Target, a CopC domain-containing protein from the Terrabacteria group: MWLGLTPPAGAHAFLSGSDPAPEAVLDDLPGAVRLSFSEPVEVNASLFKVYPLAADDDLLRLKAAAGQLVSRVLRQRGDEDQRADAGVAADRGASSEIQILLKEGLAPGPYVVMWRVLSVDTHVTEGFFVFIVQPAGEE

Starting binder, a nanobody: DVQLVESGGGLVQPGGSLRLSCAASESISRFISMAWYRQGPGEQRELVAVILSSGKTLYADSVKGRFTISRDNAKNMVYLLMSNLRPEDTAVYYCNRDLDPPWGQGTQVTVSS

Numbering runs sequentially along each chain, not by an antibody scheme. Every structure and binding outcome here is a prediction, with nothing measured.

The site on the target spans helical N44 and A45, strand residues R116, L118, T122 and V124, and loop residues E42, R75, R77, G93, A94, V120 and D121. Initially, the nanobody's CDR2 meets E42 and L118, its CDR3 meets R75, R77, R116 and L118, its CDR1 touches A45, and its framework touches T122. Each candidate mutates the incumbent, the best nanobody so far.

What do L58P and Y59F, neighbours in CDR2, do together?

Result: Predicted binding is greatly reduced. L58 packs against the target's E42 and L118, while Y59 only grazes T122. The candidate has no reliable pose, so its contacts cannot be read, and neither mutation can be singled out.

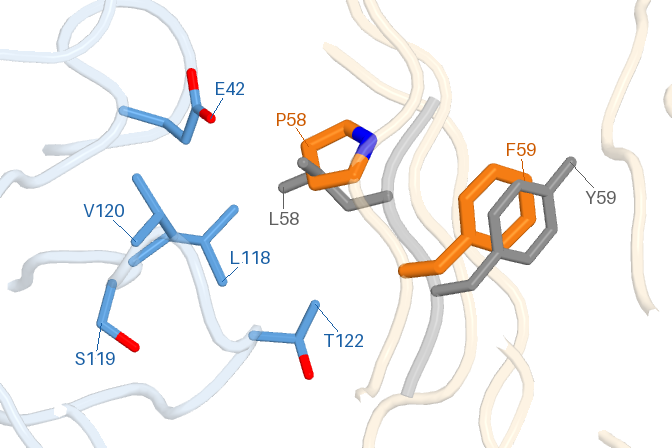
L58P and Y59F beside target E42, L118, V120 and T122, with old side chains gray, new ones orange and target residues blue. Each close-up shows one of several predicted models, with close polar atoms joined by dashes; the description keeps to bonds found in a majority of the models.

What if L58P is paired with L99F in CDR3?

Result: Again, predicted binding is sharply reduced. L99 packs on the target's L118 and hydrogen-bonds to R116 through the backbone. Both leucines touching L118 are replaced at once, which may explain why no dependable pose emerges.

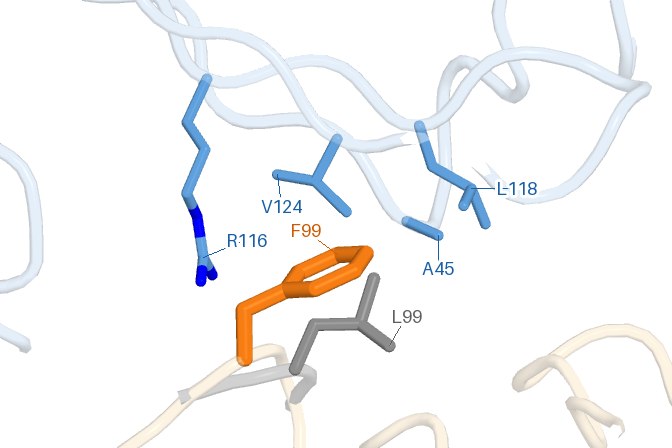
L99F, laid onto the incumbent's pose, near target R116, L118 and V124.

How does L58I fare alone?

Result: It leaves predicted binding much reduced, with no convincing pose. Isoleucine is as hydrophobic as leucine but branches nearer the backbone, so the fit against the target's E42 and L118 seems sensitive to shape.

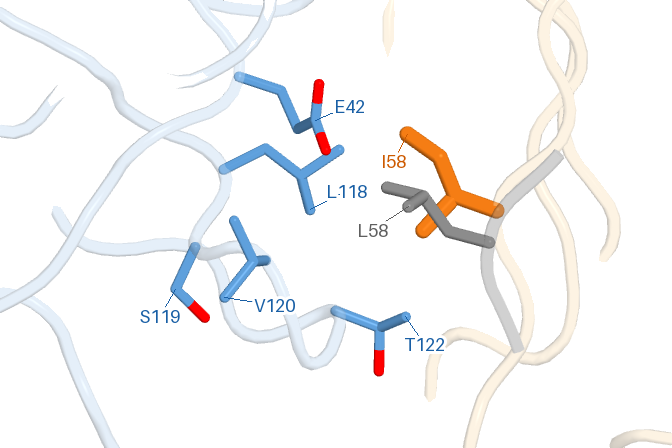
L58I beside target E42, L118, V120 and T122.

What comes of L52I, S54D and Y59F, all in CDR2?

Result: Predicted binding is improved, and all three pass into the new incumbent. Where L52 packs only on the target's E42, I52 also reaches N44 and A45. D54 brushes N44, whereas serine has no steady contact, and F59 grazes T122 as tyrosine does. The binder's V50 now packs on L118. Broader packing plausibly helps, though the credit is shared.

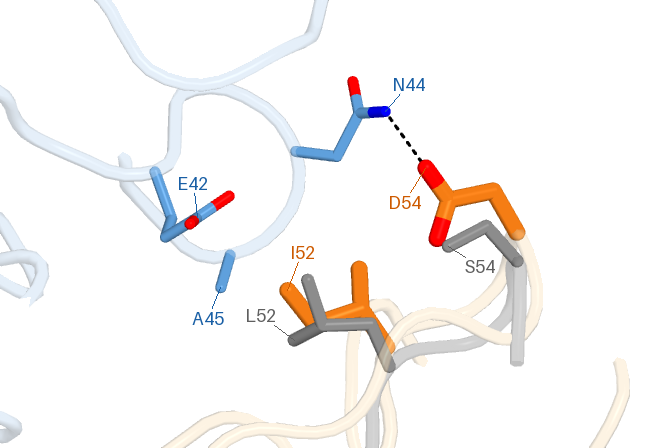
L52I and S54D near target E42, N44 and A45.

Where do D54V and K56S in CDR2, with R97I in CDR3, lead?

Result: To greatly reduced predicted binding and no trustworthy pose. Serine cannot keep K56's salt bridge with the target's E42, and valine puts a nonpolar group by N44. Removing R97's positive charge near the target's R77 might relieve repulsion, but any benefit is hidden.

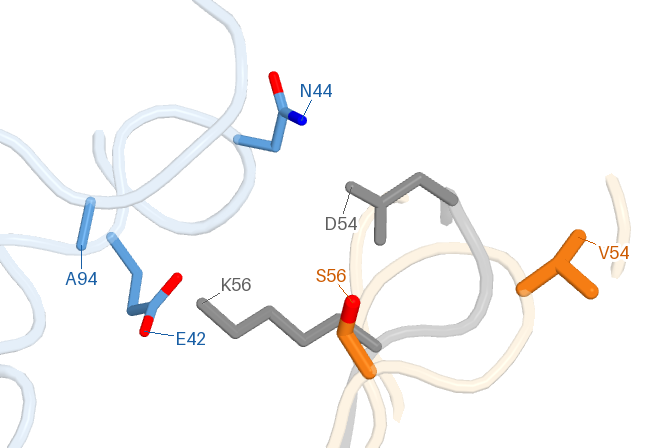
K56S and D54V near target E42, N44 and A94.

What about D54N with D100K in CDR3?

Result: Predicted binding is heavily reduced, and the pose is uncertain. In the incumbent, D100 forms salt bridges with the target's R75 and R77. Lysine would face both with a like charge, making it a likelier cause than the milder change beside N44.

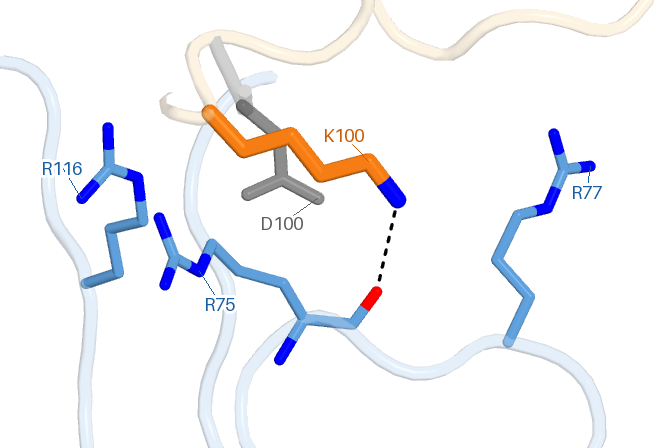
D100K near target R75, R77 and R116.

How does the combination L58F, F59E and R97A perform?

Result: With predicted binding far reduced, it yields no reliable pose. A bulky ring replaces the leucine against the target's E42 and L118, a charge appears near T122, and the arginine near R77 goes. Their effects cannot be separated.

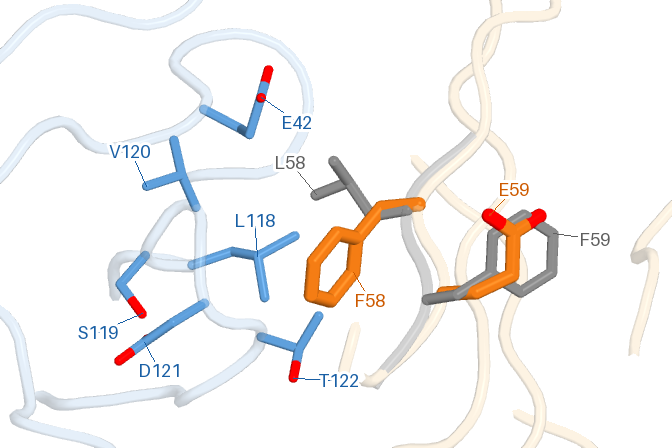
L58F and F59E, laid onto the incumbent's pose, near target E42, L118, D121 and T122.

What happens with S33T in CDR1 and K56R in CDR2?

Result: Predicted binding is improved, and both are carried forward. T33, a methyl group larger than serine, gains packing on the target's A45. R56 keeps the salt bridge to E42 and packs on G93 instead of E42. The binder's L58 adds a contact with V120, while D98 loses its backbone hydrogen bond to R116. Either mutation, or both, could be responsible.

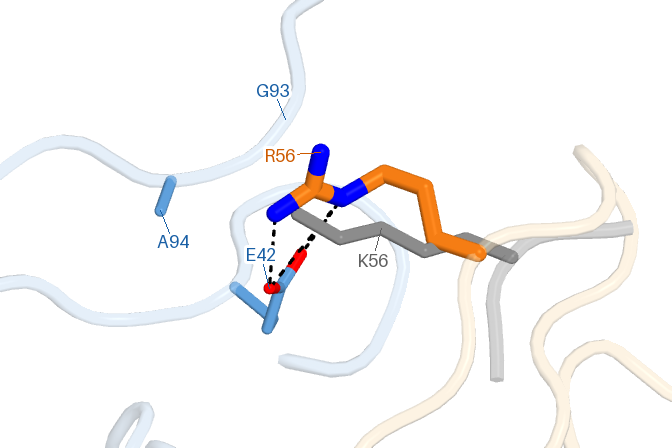
K56R near target E42, G93 and A94.

What does L58M do to this incumbent?

Result: Predicted binding is reduced. Methionine keeps leucine's contacts with the target's E42, L118 and V120 and adds T122, and the binder's D98 regains its bond to R116. The contacts do not explain the decline.

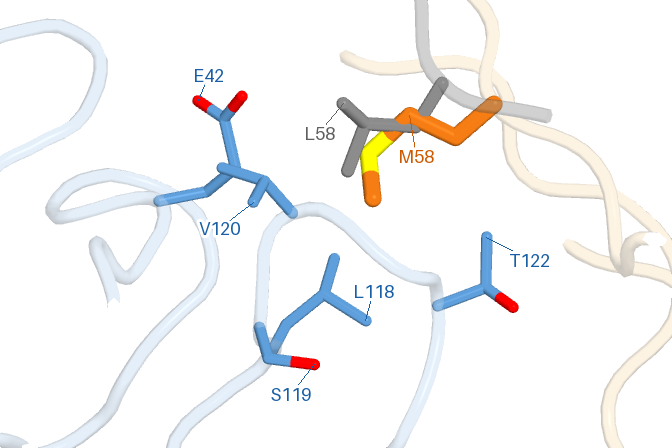
L58M among target E42, L118, V120 and T122.

And L58P, this time alone?

Result: Now predicted binding is improved, and P58 joins the incumbent. Proline gives up the target's L118, keeps E42 and V120, and gains T122. The binder's L47 and A60 form backbone hydrogen bonds with T122, and R56 packs on E42 again. The compact ring may let the framework settle closer.

The earlier L58P and Y59F candidate has these same residues at 58 and 59. It differs only at 33, 52, 54 and 56, so proline's value appears to depend on that background.

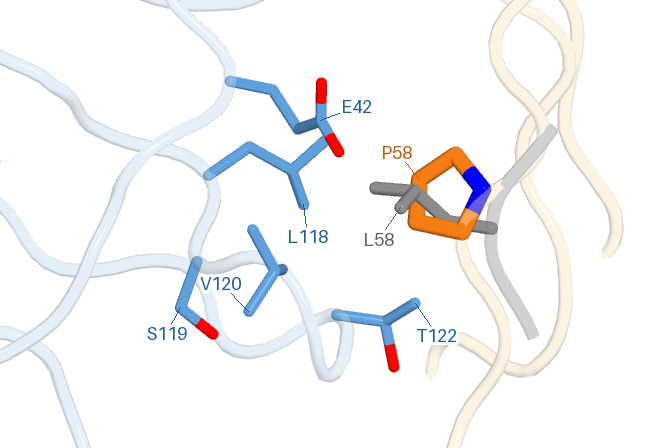
L58P among target E42, L118, V120 and T122.

What follows from D54N with F59W?

Result: The pair gives reduced predicted binding. By now D54 both packs on and hydrogen-bonds to the target's N44, and asparagine retains only the packing. Tryptophan, like phenylalanine, merely skims V120, D121 and T122. The lost bond is a plausible cause, though not an isolated one.

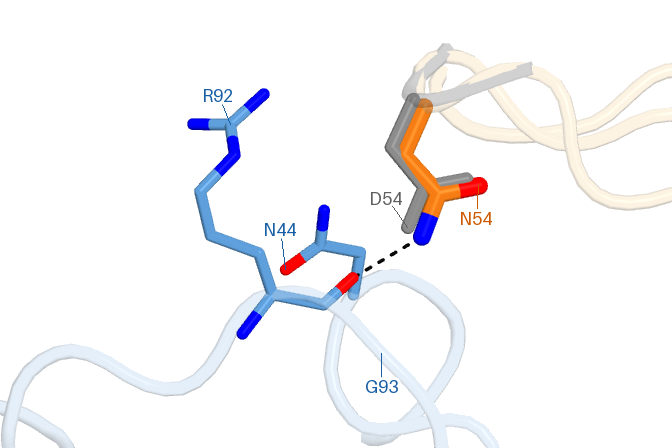
D54N near target N44, R92 and G93.

What is the effect of P58S?

Result: Predicted binding is drastically reduced, with no credible pose. Serine is small too, but polar and less constrained. Proline's rigidity, or its nonpolar packing on the target's E42, V120 and T122, probably matters beyond its size.

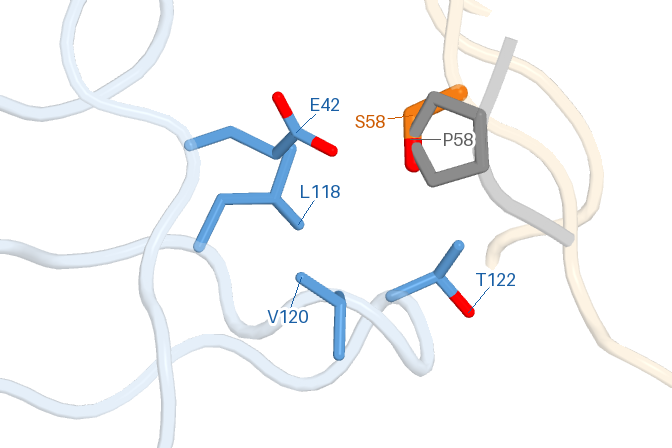
P58S among target E42, L118, V120 and T122.

How do R56K and F59Y, both starting residues, fare here?

Result: Predicted binding is reduced. Lysine preserves the salt bridge and packing with the target's E42 but misses G93, and the binder's P58 loses E42. Position 59 stays peripheral, no longer brushing D121. Arginine's longer reach may be worth having, although tyrosine could contribute to the loss.

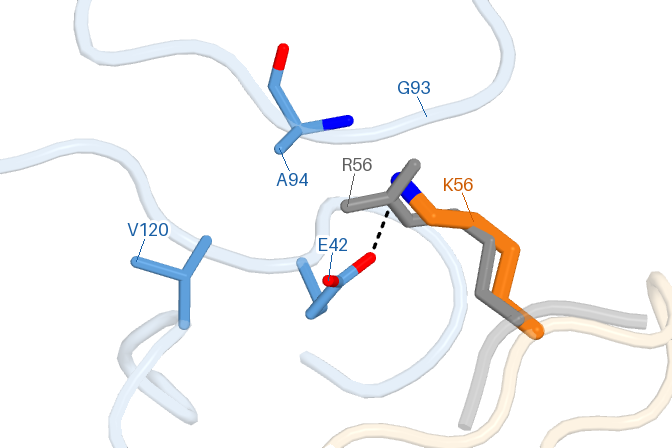
R56K near target E42, G93, A94 and V120.

And R56K together with P58L?

Result: This time predicted binding is greatly reduced. K56 again misses the target's G93, and L58 trades V120 and T122 for L118. Three other binder contacts disappear: L47's backbone bond to T122, V50's packing on L118 and D54's bond to N44. The steeper fall suggests that proline helps organize the wider interface.

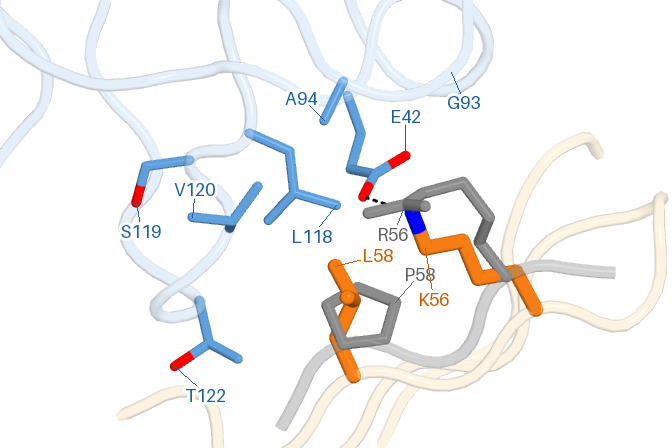
P58L and R56K near target E42, G93, L118, V120 and T122.

What about I52L with F59Y?

Result: Predicted binding is strongly reduced, although both positions keep their contacts, including packing from 52 on the target's E42 and A45. The binder's I32 gains packing on N44 while D54 loses its hydrogen bond there. Isoleucine's shape may help position D54, but the contacts explain little of so large a drop.

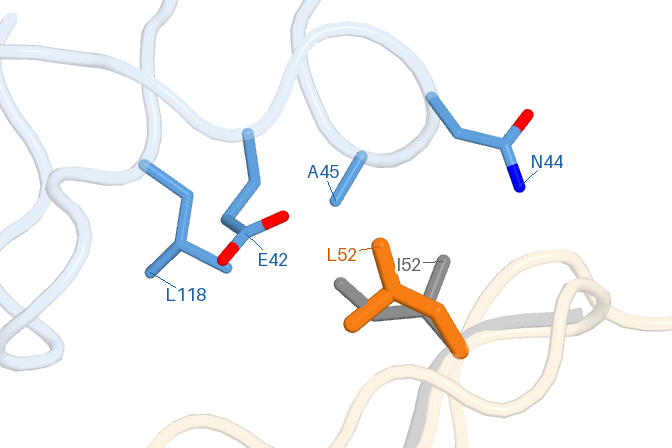
I52L near target E42, N44, A45 and L118.

What do D98G and D100E do in CDR3?

Result: They leave predicted binding much reduced and the pose unresolved. Glycine removes D98's salt bridge with the target's R77 and may loosen the loop. Glutamate keeps the charge that pairs with R75 but extends it by a carbon. Either could disturb the fit.

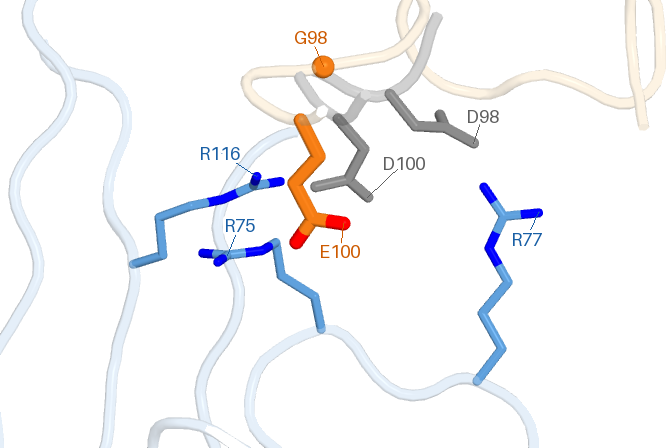
D98G and D100E, laid onto the incumbent's pose, near target R75, R77 and R116.

The best design overall carries S33T, L52I, S54D, K56R, L58P and Y59F. Its predicted binding is greatly improved over the start, and its interface is modelled with confidence.

Final binder: DVQLVESGGGLVQPGGSLRLSCAASESISRFITMAWYRQGPGEQRELVAVIISDGRTPFADSVKGRFTISRDNAKNMVYLLMSNLRPEDTAVYYCNRDLDPPWGQGTQVTVSS

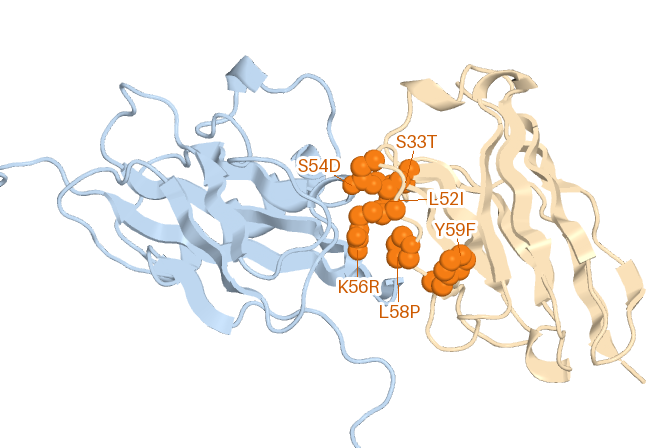
The whole final complex, with the target pale blue, the binder pale orange and side chains that differ from the start as orange spheres.

So what does this target want? The predictions favor matched charges: binder R56 against the target's E42, and D98 and D100 against R77 and R75. Around the target's N44 and A45, they favor branched T33 and I52 with a hydrogen-bonding D54. Hydrophobic V50 and L99 cover the target's L118, and L99 also bonds to R116 through the backbone. Once the other substitutions are present, proline is preferred at 58, accompanied by backbone bonds from binder L47 and A60 to the target's T122. Phenylalanine accompanies each gain at the peripheral position 59. Most of these preferences come from combined mutations.

Two like-charge pairs remain, binder R97 near R77 and binder D61 near D121, and no candidate tests their removal alone. The predictions argue against stripping or reversing the CDR3 acids, giving up the positive charge at 56, or putting isoleucine, methionine or serine at 58. They also caution against assuming that a similar side chain, or an extra contact, will serve as well.